The target was a DUF1825 domain-containing protein.

Target sequence: MSFFQSELVRGDIQEMIELQQFCFRSAMNFVLLNDERKLDYIDKLELLIEKQKLFHFRIKLSEDPEAKSVLESMKQGIVMLGATPDMTIEEMFDELLEKVVVMRQQLEAKG

Starting nanobody (VHH) binder, numbered sequentially along the chain: DVQLVESGGGLVQPGGSLRLSCAASGDTSSIIVIGWYRQAPGKQRELVATISKDGSTDYADSVKGRFTISRDNAKNTVYLQMNSLRPEDTAVYYCNALLLDFGFLFGEYWGQGTLVTVSS

All structures and outcomes reported here were predicted from a structural model and, although plausible, have not been verified by measurement.

Design 1 introduced p.Leu98Val + p.Phe102Tyr into the binder's CDR3, where Leu98 rested on target Ile13 and Phe102 grazed target Gly77. It came out behind the starting baseline in the prediction. No reliable binding pose emerged, so a loss of reach toward Ile13 with the shorter valine was only one possible cause.

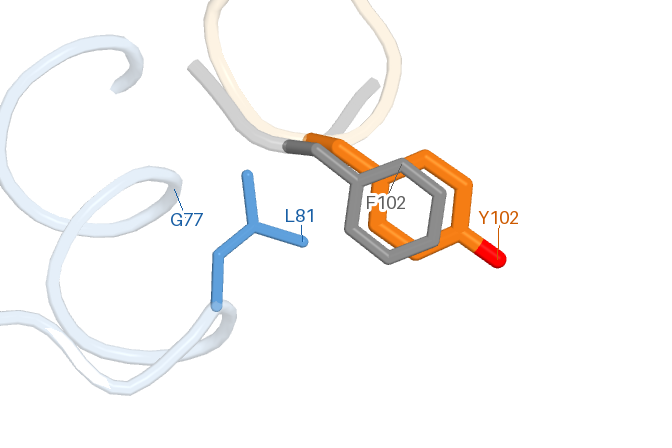
Binder p.Phe102Tyr beside target Gly77 and Leu81, with the old side chain in gray, the new one in orange and target residues in blue. These views use one predicted model apiece and draw its polar contacts as dashes; some don't hold up in repeat predictions, and the text doesn't count them.

Design 2 combined p.Ile32Asn + p.Gly103Gln. Ile32 in CDR1 had no stable target contact, and Gly103 in CDR3 brushed target Ser73 and Met74. The pair was predicted to diminish binding sharply. The model could not place this binder with confidence, leaving the role of each polar substitution unknown.

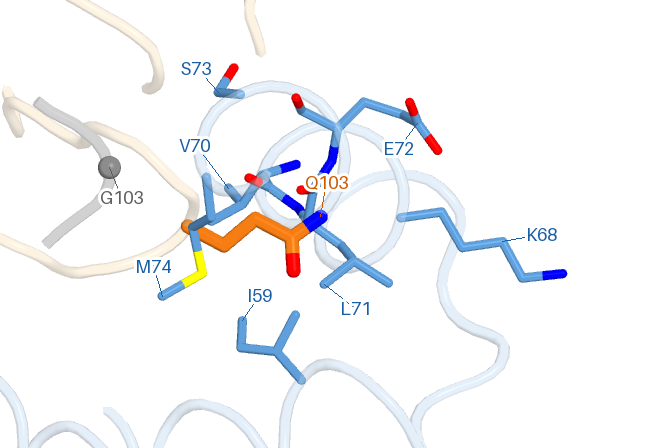
Binder p.Gly103Gln overlaid on the baseline pose, near target Val70, Ser73 and Met74.

In design 3, p.Asp58Ser + p.Gly107Leu replaced a CDR2 aspartate lying against target Met1 and Gln5 and a CDR3 glycine skimming target Ile17. This was expected to hurt considerably. The pose was uncertain, although leucine may have crowded the loop where glycine had left it room.

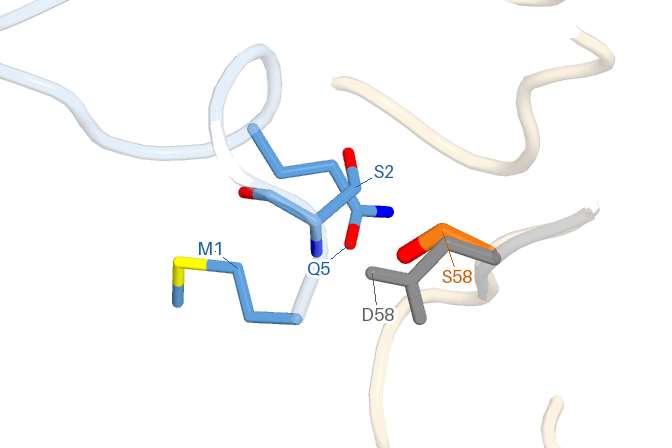
Binder p.Asp58Ser overlaid on the baseline pose, near target Met1, Ser2 and Gln5.

Design 4 carried p.Ser52Arg + p.Ser56His + p.Phe102Tyr. In CDR2, Ser52 lightly touched target Glu66 and Ser56 had no persistent partner, while Phe102 grazed target Gly77. The design came out far behind in the prediction. Arginine might have complemented the glutamate's charge, but there was no dependable pose to support such a pairing.

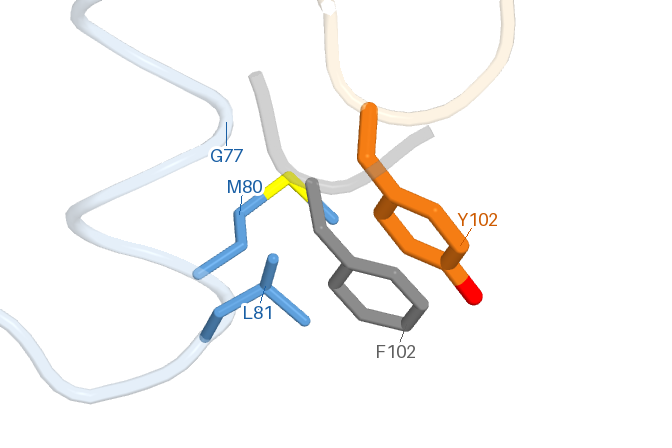
Binder p.Phe102Tyr near target Gly77, Met80 and Leu81.

Design 5, p.Ser52His + p.Gly103Ile, enlarged the serine beside target Glu66 and the glycine beside target Ser73 and Met74. A large drop in binding was predicted. With the binder's placement unresolved, contacts offered no explanation.

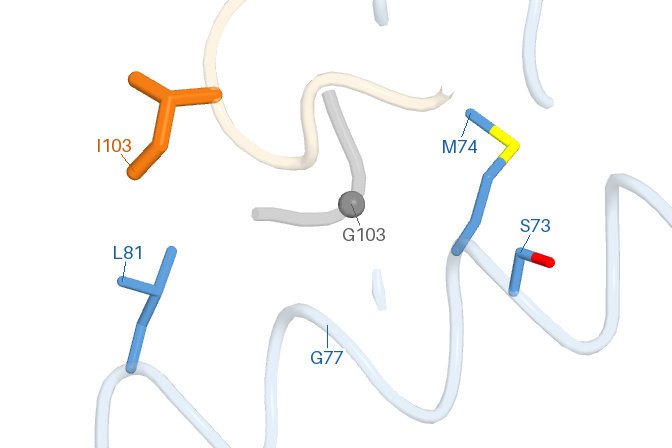
Binder p.Gly103Ile overlaid on the baseline pose, near target Ser73, Met74, Gly77 and Leu81.

Design 6 tested p.Ser52His + p.Asn96Glu, at residues in slight contact with target Glu66 and Arg10, respectively. The mutations were expected to hurt badly, and no trustworthy pose was obtained. Every design with a bulkier residue 52 had fared poorly, suggesting limited space there, though none had changed that position alone.

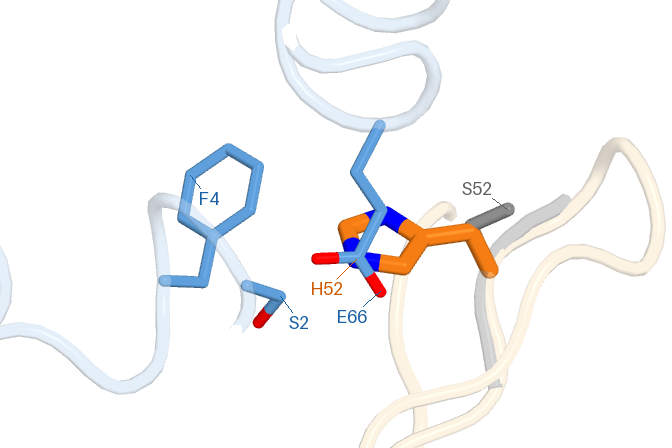
Binder p.Ser52His overlaid on the baseline pose, near target Ser2, Phe4 and Glu66.

Design 7 altered CDR3 with p.Leu98Thr + p.Phe104Leu + p.Leu105Glu. Leu98 lay on target Ile13, Phe104 packed against target Leu81 and hydrogen-bonded through its backbone to target Gln52, and Leu105 grazed target Gln20. The prediction put it far behind the baseline. Its pose was undetermined, but the reduced hydrophobic surface of the loop was a plausible cause.

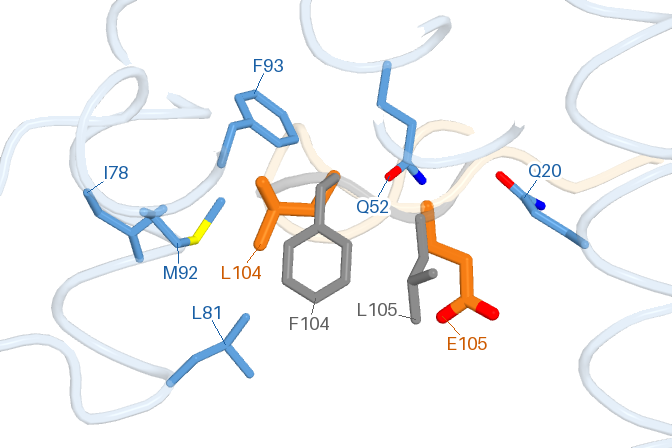
Binder p.Phe104Leu + p.Leu105Glu among target Gln20, Gln52, Ile78, Leu81, Met92 and Phe93.

Design 8 made p.Leu100Asn + p.Leu105Phe in CDR3, where Leu100 rested on target Val70 and Leu105 only brushed target Gln20. It was predicted to boost binding greatly and became the baseline. Asn100 kept the Val70 contact, and Phe105 spread across target Gln20, Phe24 and Leu81. Binder Phe104 also gained packing against target Met74 and Ile78. The loop probably sat more snugly against the target's helices, though the credit could not be divided between the mutations.

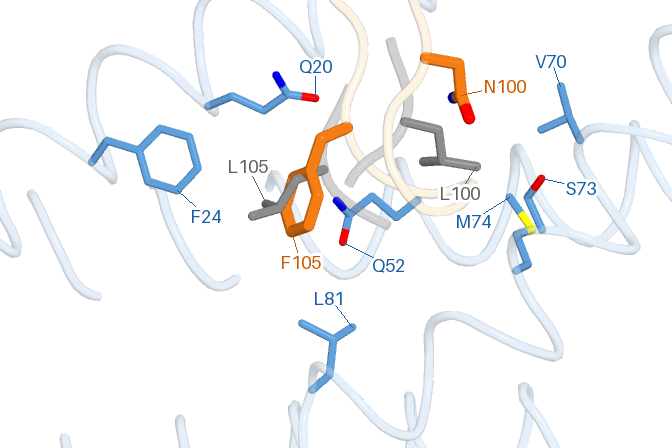
Binder p.Leu100Asn + p.Leu105Phe with target Gln20, Phe24, Val70, Met74 and Leu81.

Design 9 added p.Ser52Arg + p.Leu98Tyr + p.Gly107Val. Ser52 sat against target Glu66, Leu98 against target Phe4, Arg10 and Ile13, and Gly107 at the edge of target Ile17. The combination was expected to hurt severely. No pose could be assigned with confidence, and the three larger side chains may have overfilled the interface.

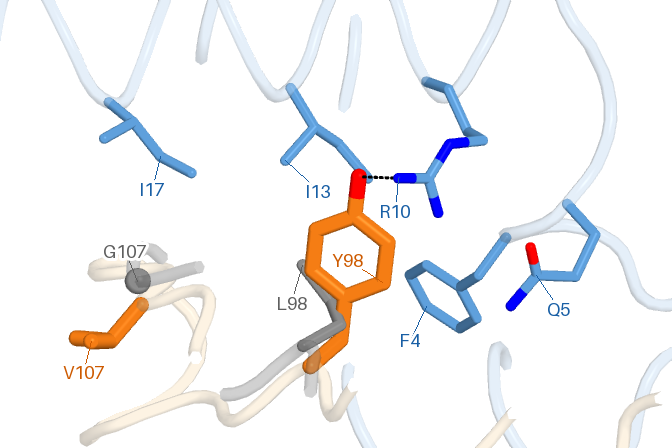
Binder p.Leu98Tyr + p.Gly107Val near target Phe4, Arg10, Ile13 and Ile17.

Design 10 comprised p.Phe105Leu + p.Phe106Tyr. Phe105 covered target Gln20, Phe24 and Leu81, while Phe106 nestled among target Phe4, Ile13, Met16, Ile17 and Phe55, with a backbone hydrogen bond to Gln20. It came out about level in the prediction, and the baseline was kept. Tyr106 reproduced the phenylalanine's contacts, so this hydrophobic site apparently tolerated a hydroxyl. Leu105 retained only Gln20, suggesting that the ring's wider reach was not essential in this combination.

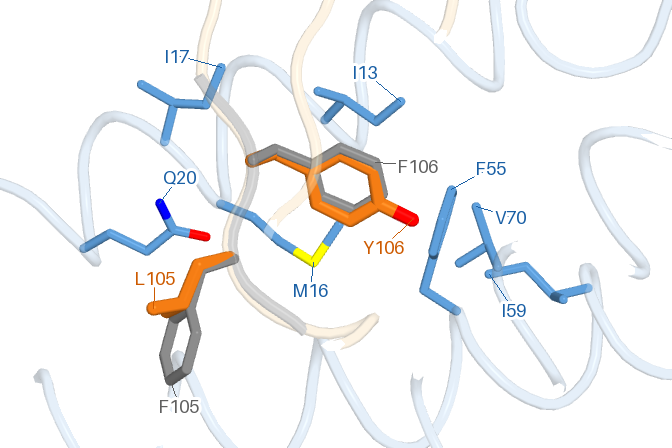
Binder p.Phe105Leu + p.Phe106Tyr with target Ile13, Met16, Ile17, Gln20 and Phe55.

Design 11 introduced p.Asp54Gly + p.Gly103Met. Asp54 in CDR2 lay close to the like-charged target Glu66, and Gly103 skimmed target Val70, Ser73 and Met74. This design came out ahead in the prediction and was adopted as the baseline. Gly54 formed a backbone hydrogen bond to Glu66, Met103 reached target Gly77, Ile78, Leu81 and Met92, and binder Ser56 gained hydrogen bonds to the backbone of target Met1 and Ser2. Relief of charge repulsion and added hydrophobic packing could both have contributed.

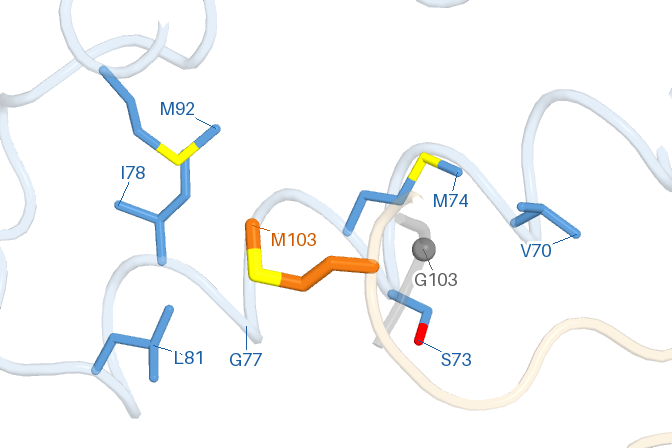
Binder p.Gly103Met with target Met74, Gly77, Ile78, Leu81 and Met92.

Design 12 applied p.Met103Gln + p.Phe104Gln + p.Phe105Ser. Met103 held the contacts just described, and Phe105 now rested on target Gln20 alone. Phe104 occupied a pocket lined by target Gln52, Phe55, His56, Met74, Ile89, Met92 and Phe93. The mutations were predicted to diminish binding. Gln103 just reached target Gly77 and Met80, Gln104 kept only a backbone hydrogen bond, now to Gln20, and Ser105 lay against Met74. The loop had evidently shifted, probably because polar side chains suited the largely hydrophobic pocket poorly.

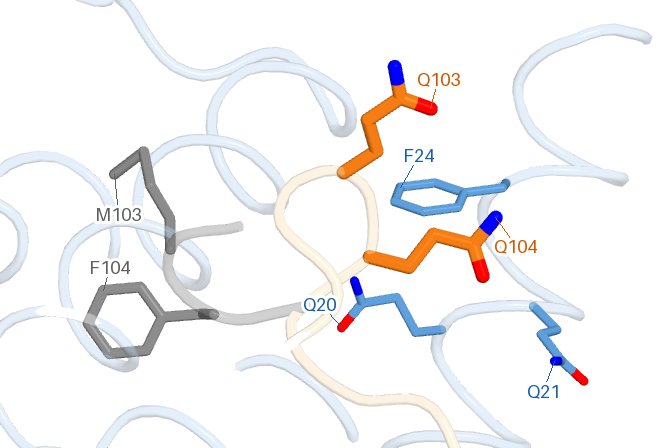
Binder p.Met103Gln + p.Phe104Gln near target Gln20, Gln21 and Phe24, with the baseline binder overlaid on the new pose.

In design 13, p.Gly54Ser + p.Phe105Asp changed the glycine bonded to target Glu66 and the ring lying on target Gln20. The pair was expected to hurt. Ser54 added a side-chain hydrogen bond to Glu66 and Asp105 formed one to Gln20, but binder Ser56 lost its hold on target Met1 and Ser2. The new bonds seemingly did not offset this loss and the removal of the ring.

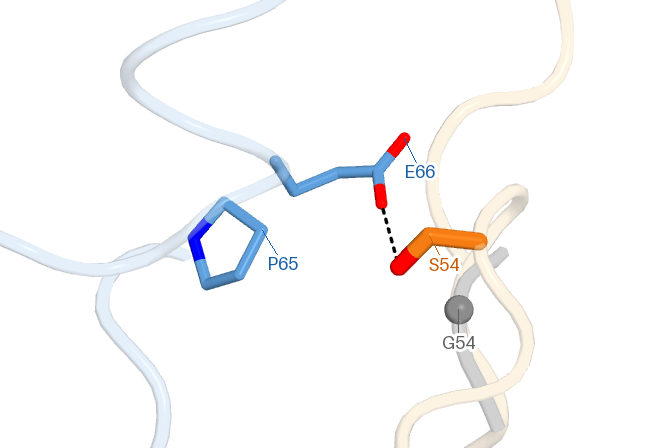
Binder p.Gly54Ser beside target Pro65 and Glu66.

Design 14, p.Gly54Thr + p.Phe105Ser, revisited the same contacts with target Glu66 and Gln20. It fell far behind the baseline in the prediction. Thr54 packed and hydrogen-bonded against Glu66 but lacked the backbone bond, while Ser105 scarcely reached Gln20. Binder Ser56 again released target Met1 and Ser2, suggesting that a side chain at 54 disturbed CDR2, although the change at 105 could also have been responsible.

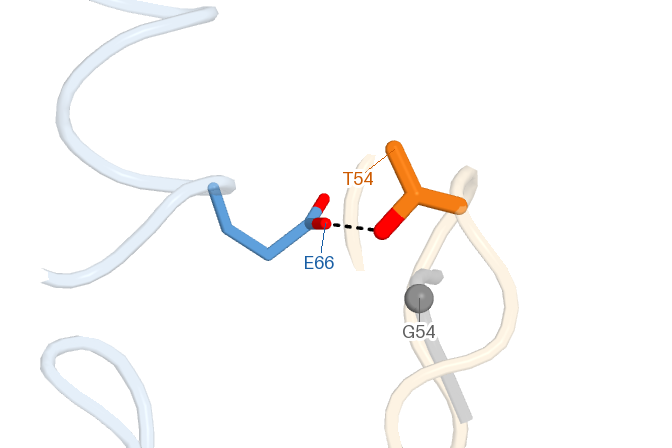
Binder p.Gly54Thr beside target Glu66.

Design 15 carried p.Ser56Leu + p.Phe104Ser. Ser56 hydrogen-bonded to target Met1, Ser2 and Gln5, and Phe104 filled the pocket around target Met74 and Phe93. Binding was predicted to diminish markedly. Leu56 kept only a backbone bond to Gln5, Ser104 made only a backbone bond to target Gln20, and binder Ser52 and Gly54 lost their bonds to target Glu66. A polar anchor and a hydrophobic one had probably been removed together.

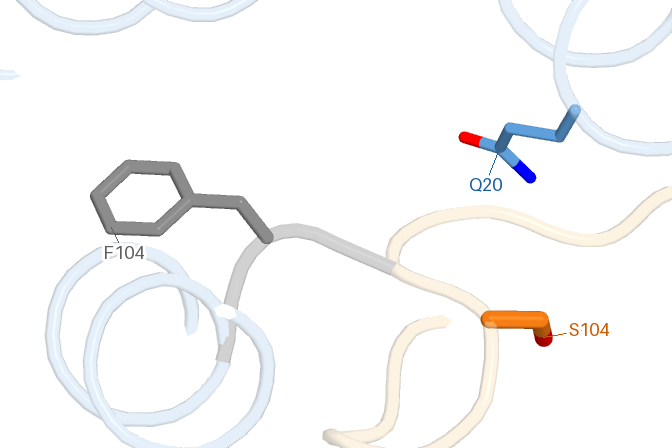
Binder p.Phe104Ser near target Gln20, with the baseline binder overlaid on the new pose.

Design 16 paired p.Asn100Ser + p.Phe105Leu. Asn100 now only grazed target Val70 and Met74, and Phe105 lay on target Gln20. The design came out behind in the prediction. Ser100 still brushed Val70 and Leu105 still packed against Gln20, while binder Met103 lost target Gly77. These modest changes did not clearly explain the result.

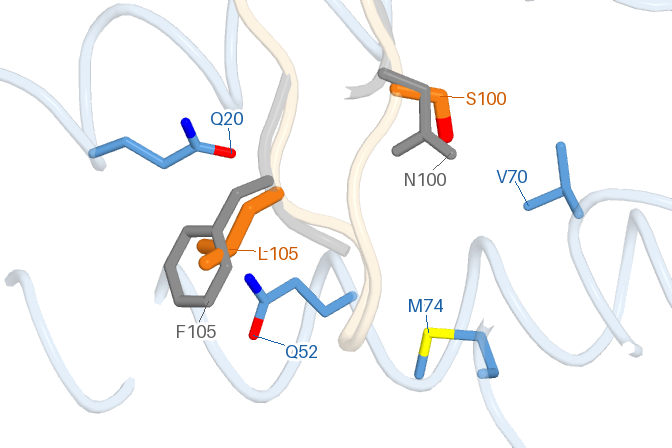
Binder p.Asn100Ser + p.Phe105Leu with target Gln20, Gln52, Val70 and Met74.

Design 17 introduced p.Val33Tyr + p.Lys53Arg. Val33 in CDR1 sat against target Phe4 and Gln5, and Lys53 in CDR2 lightly touched target Glu66. This was expected to hurt substantially. Tyr33 hydrogen-bonded to target Ser2 and contacted Phe4 and Glu66, while Arg53 only grazed target Val70. Binder Ser56 lost target Met1 and Ser2, possibly because the large ring displaced the target's N-terminus.

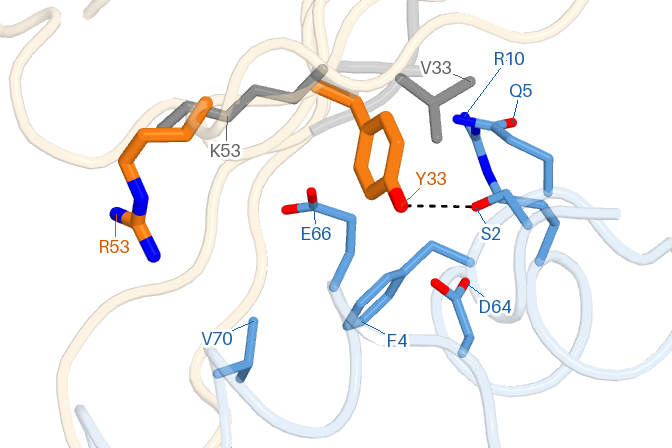
Binder p.Val33Tyr + p.Lys53Arg with target Ser2, Phe4, Gln5, Glu66 and Val70.

Design 18 combined p.Met103Gly + p.Phe104Trp + p.Glu108Asp in CDR3. Met103 lay on target Gly77, Ile78, Leu81 and Met92, Phe104 occupied its pocket, and Glu108 formed a salt bridge with target Arg10 and a hydrogen bond to target Gln14. The mutations were expected to help and were carried into a new baseline. Trp104 retained most of the pocket contacts, extended to Gly77 and Leu81, and hydrogen-bonded to the backbone of target Met74. Gly103 made only glancing contacts, Asp108 preserved the salt bridge, and binder Phe105 moved onto target Met80 and Leu81. The larger indole plausibly took over space vacated by methionine, although it was never tested alone.

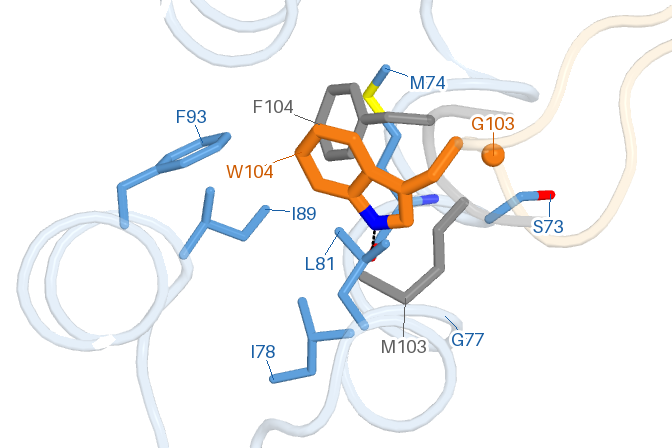
Binder p.Met103Gly + p.Phe104Trp with target Met74, Gly77, Leu81, Ile89 and Phe93.

Design 19 tested p.Phe105Leu + p.Gly107Thr + p.Asp108Pro. Phe105 covered target Met80 and Leu81, Gly107 skimmed target Ile17, and Asp108 paired with target Arg10. The changes were predicted to diminish binding. Leu105 merely brushed target Gln20, Thr107 found no stable partner, and Pro108 packed against Ile17 in place of the salt bridge. Binder Asn96 and Leu98 also lost Arg10, so weaker engagement of this arginine was a likely contributor.

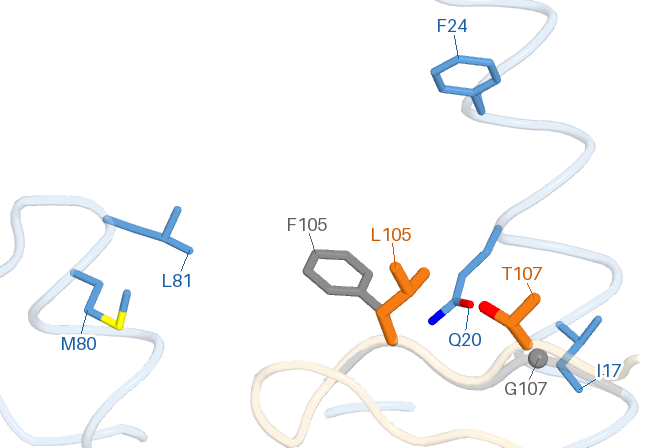
Binder p.Phe105Leu + p.Gly107Thr near target Ile17, Gln20, Phe24, Met80 and Leu81.

Design 18 was the best overall, coming out far ahead of the starting nanobody in the prediction, with a confidently modelled interface. It carried p.Asp54Gly + p.Leu100Asn + p.Phe104Trp + p.Leu105Phe + p.Glu108Asp, position 103 having returned to glycine.

Final binder sequence: DVQLVESGGGLVQPGGSLRLSCAASGDTSSIIVIGWYRQAPGKQRELVATISKGGSTDYADSVKGRFTISRDNAKNTVYLQMNSLRPEDTAVYYCNALLNDFGWFFGDYWGQGTLVTVSS

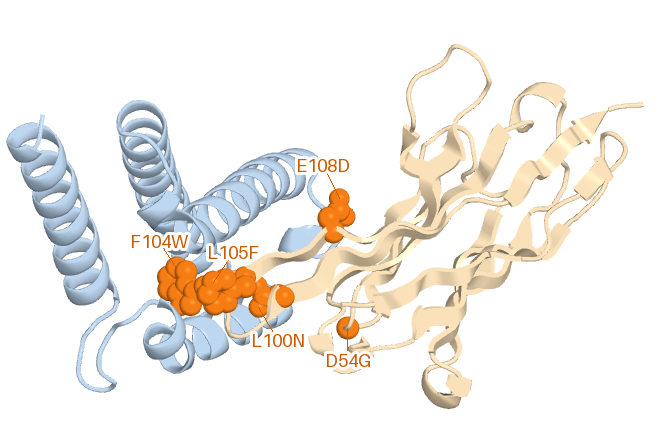
The final complex, with the target in pale blue, the binder in pale orange and the side chains that differ from the start as orange spheres.

Taken together, the predictions favored a binder with aromatic CDR3 anchors set into the target's hydrophobic helical surfaces. Position 104 was best served by tryptophan, with glycine at 103, in the pocket formed by target Met74, Leu81, Ile89, Met92 and Phe93. Position 106 accepted phenylalanine or tyrosine against target Ile13, Met16, Ile17 and Phe55, and position 105 favored a hydrophobic residue, preferably phenylalanine. Around target Arg10, the preferred arrangement was an acid at 108, supported by Asn96 and Leu98. Elsewhere the predictions favored compact binder residues: Val33 against target Phe4 and Gln5, Ser52 and Gly54 bonding to target Glu66, and Ser56 holding the target's N-terminus. They disfavored an acid at 54, small or polar residues at 104 and 105, bulk at 33, 52 and 56, and replacement of Gly107, although each of these preferences was inferred from mutations made in combination.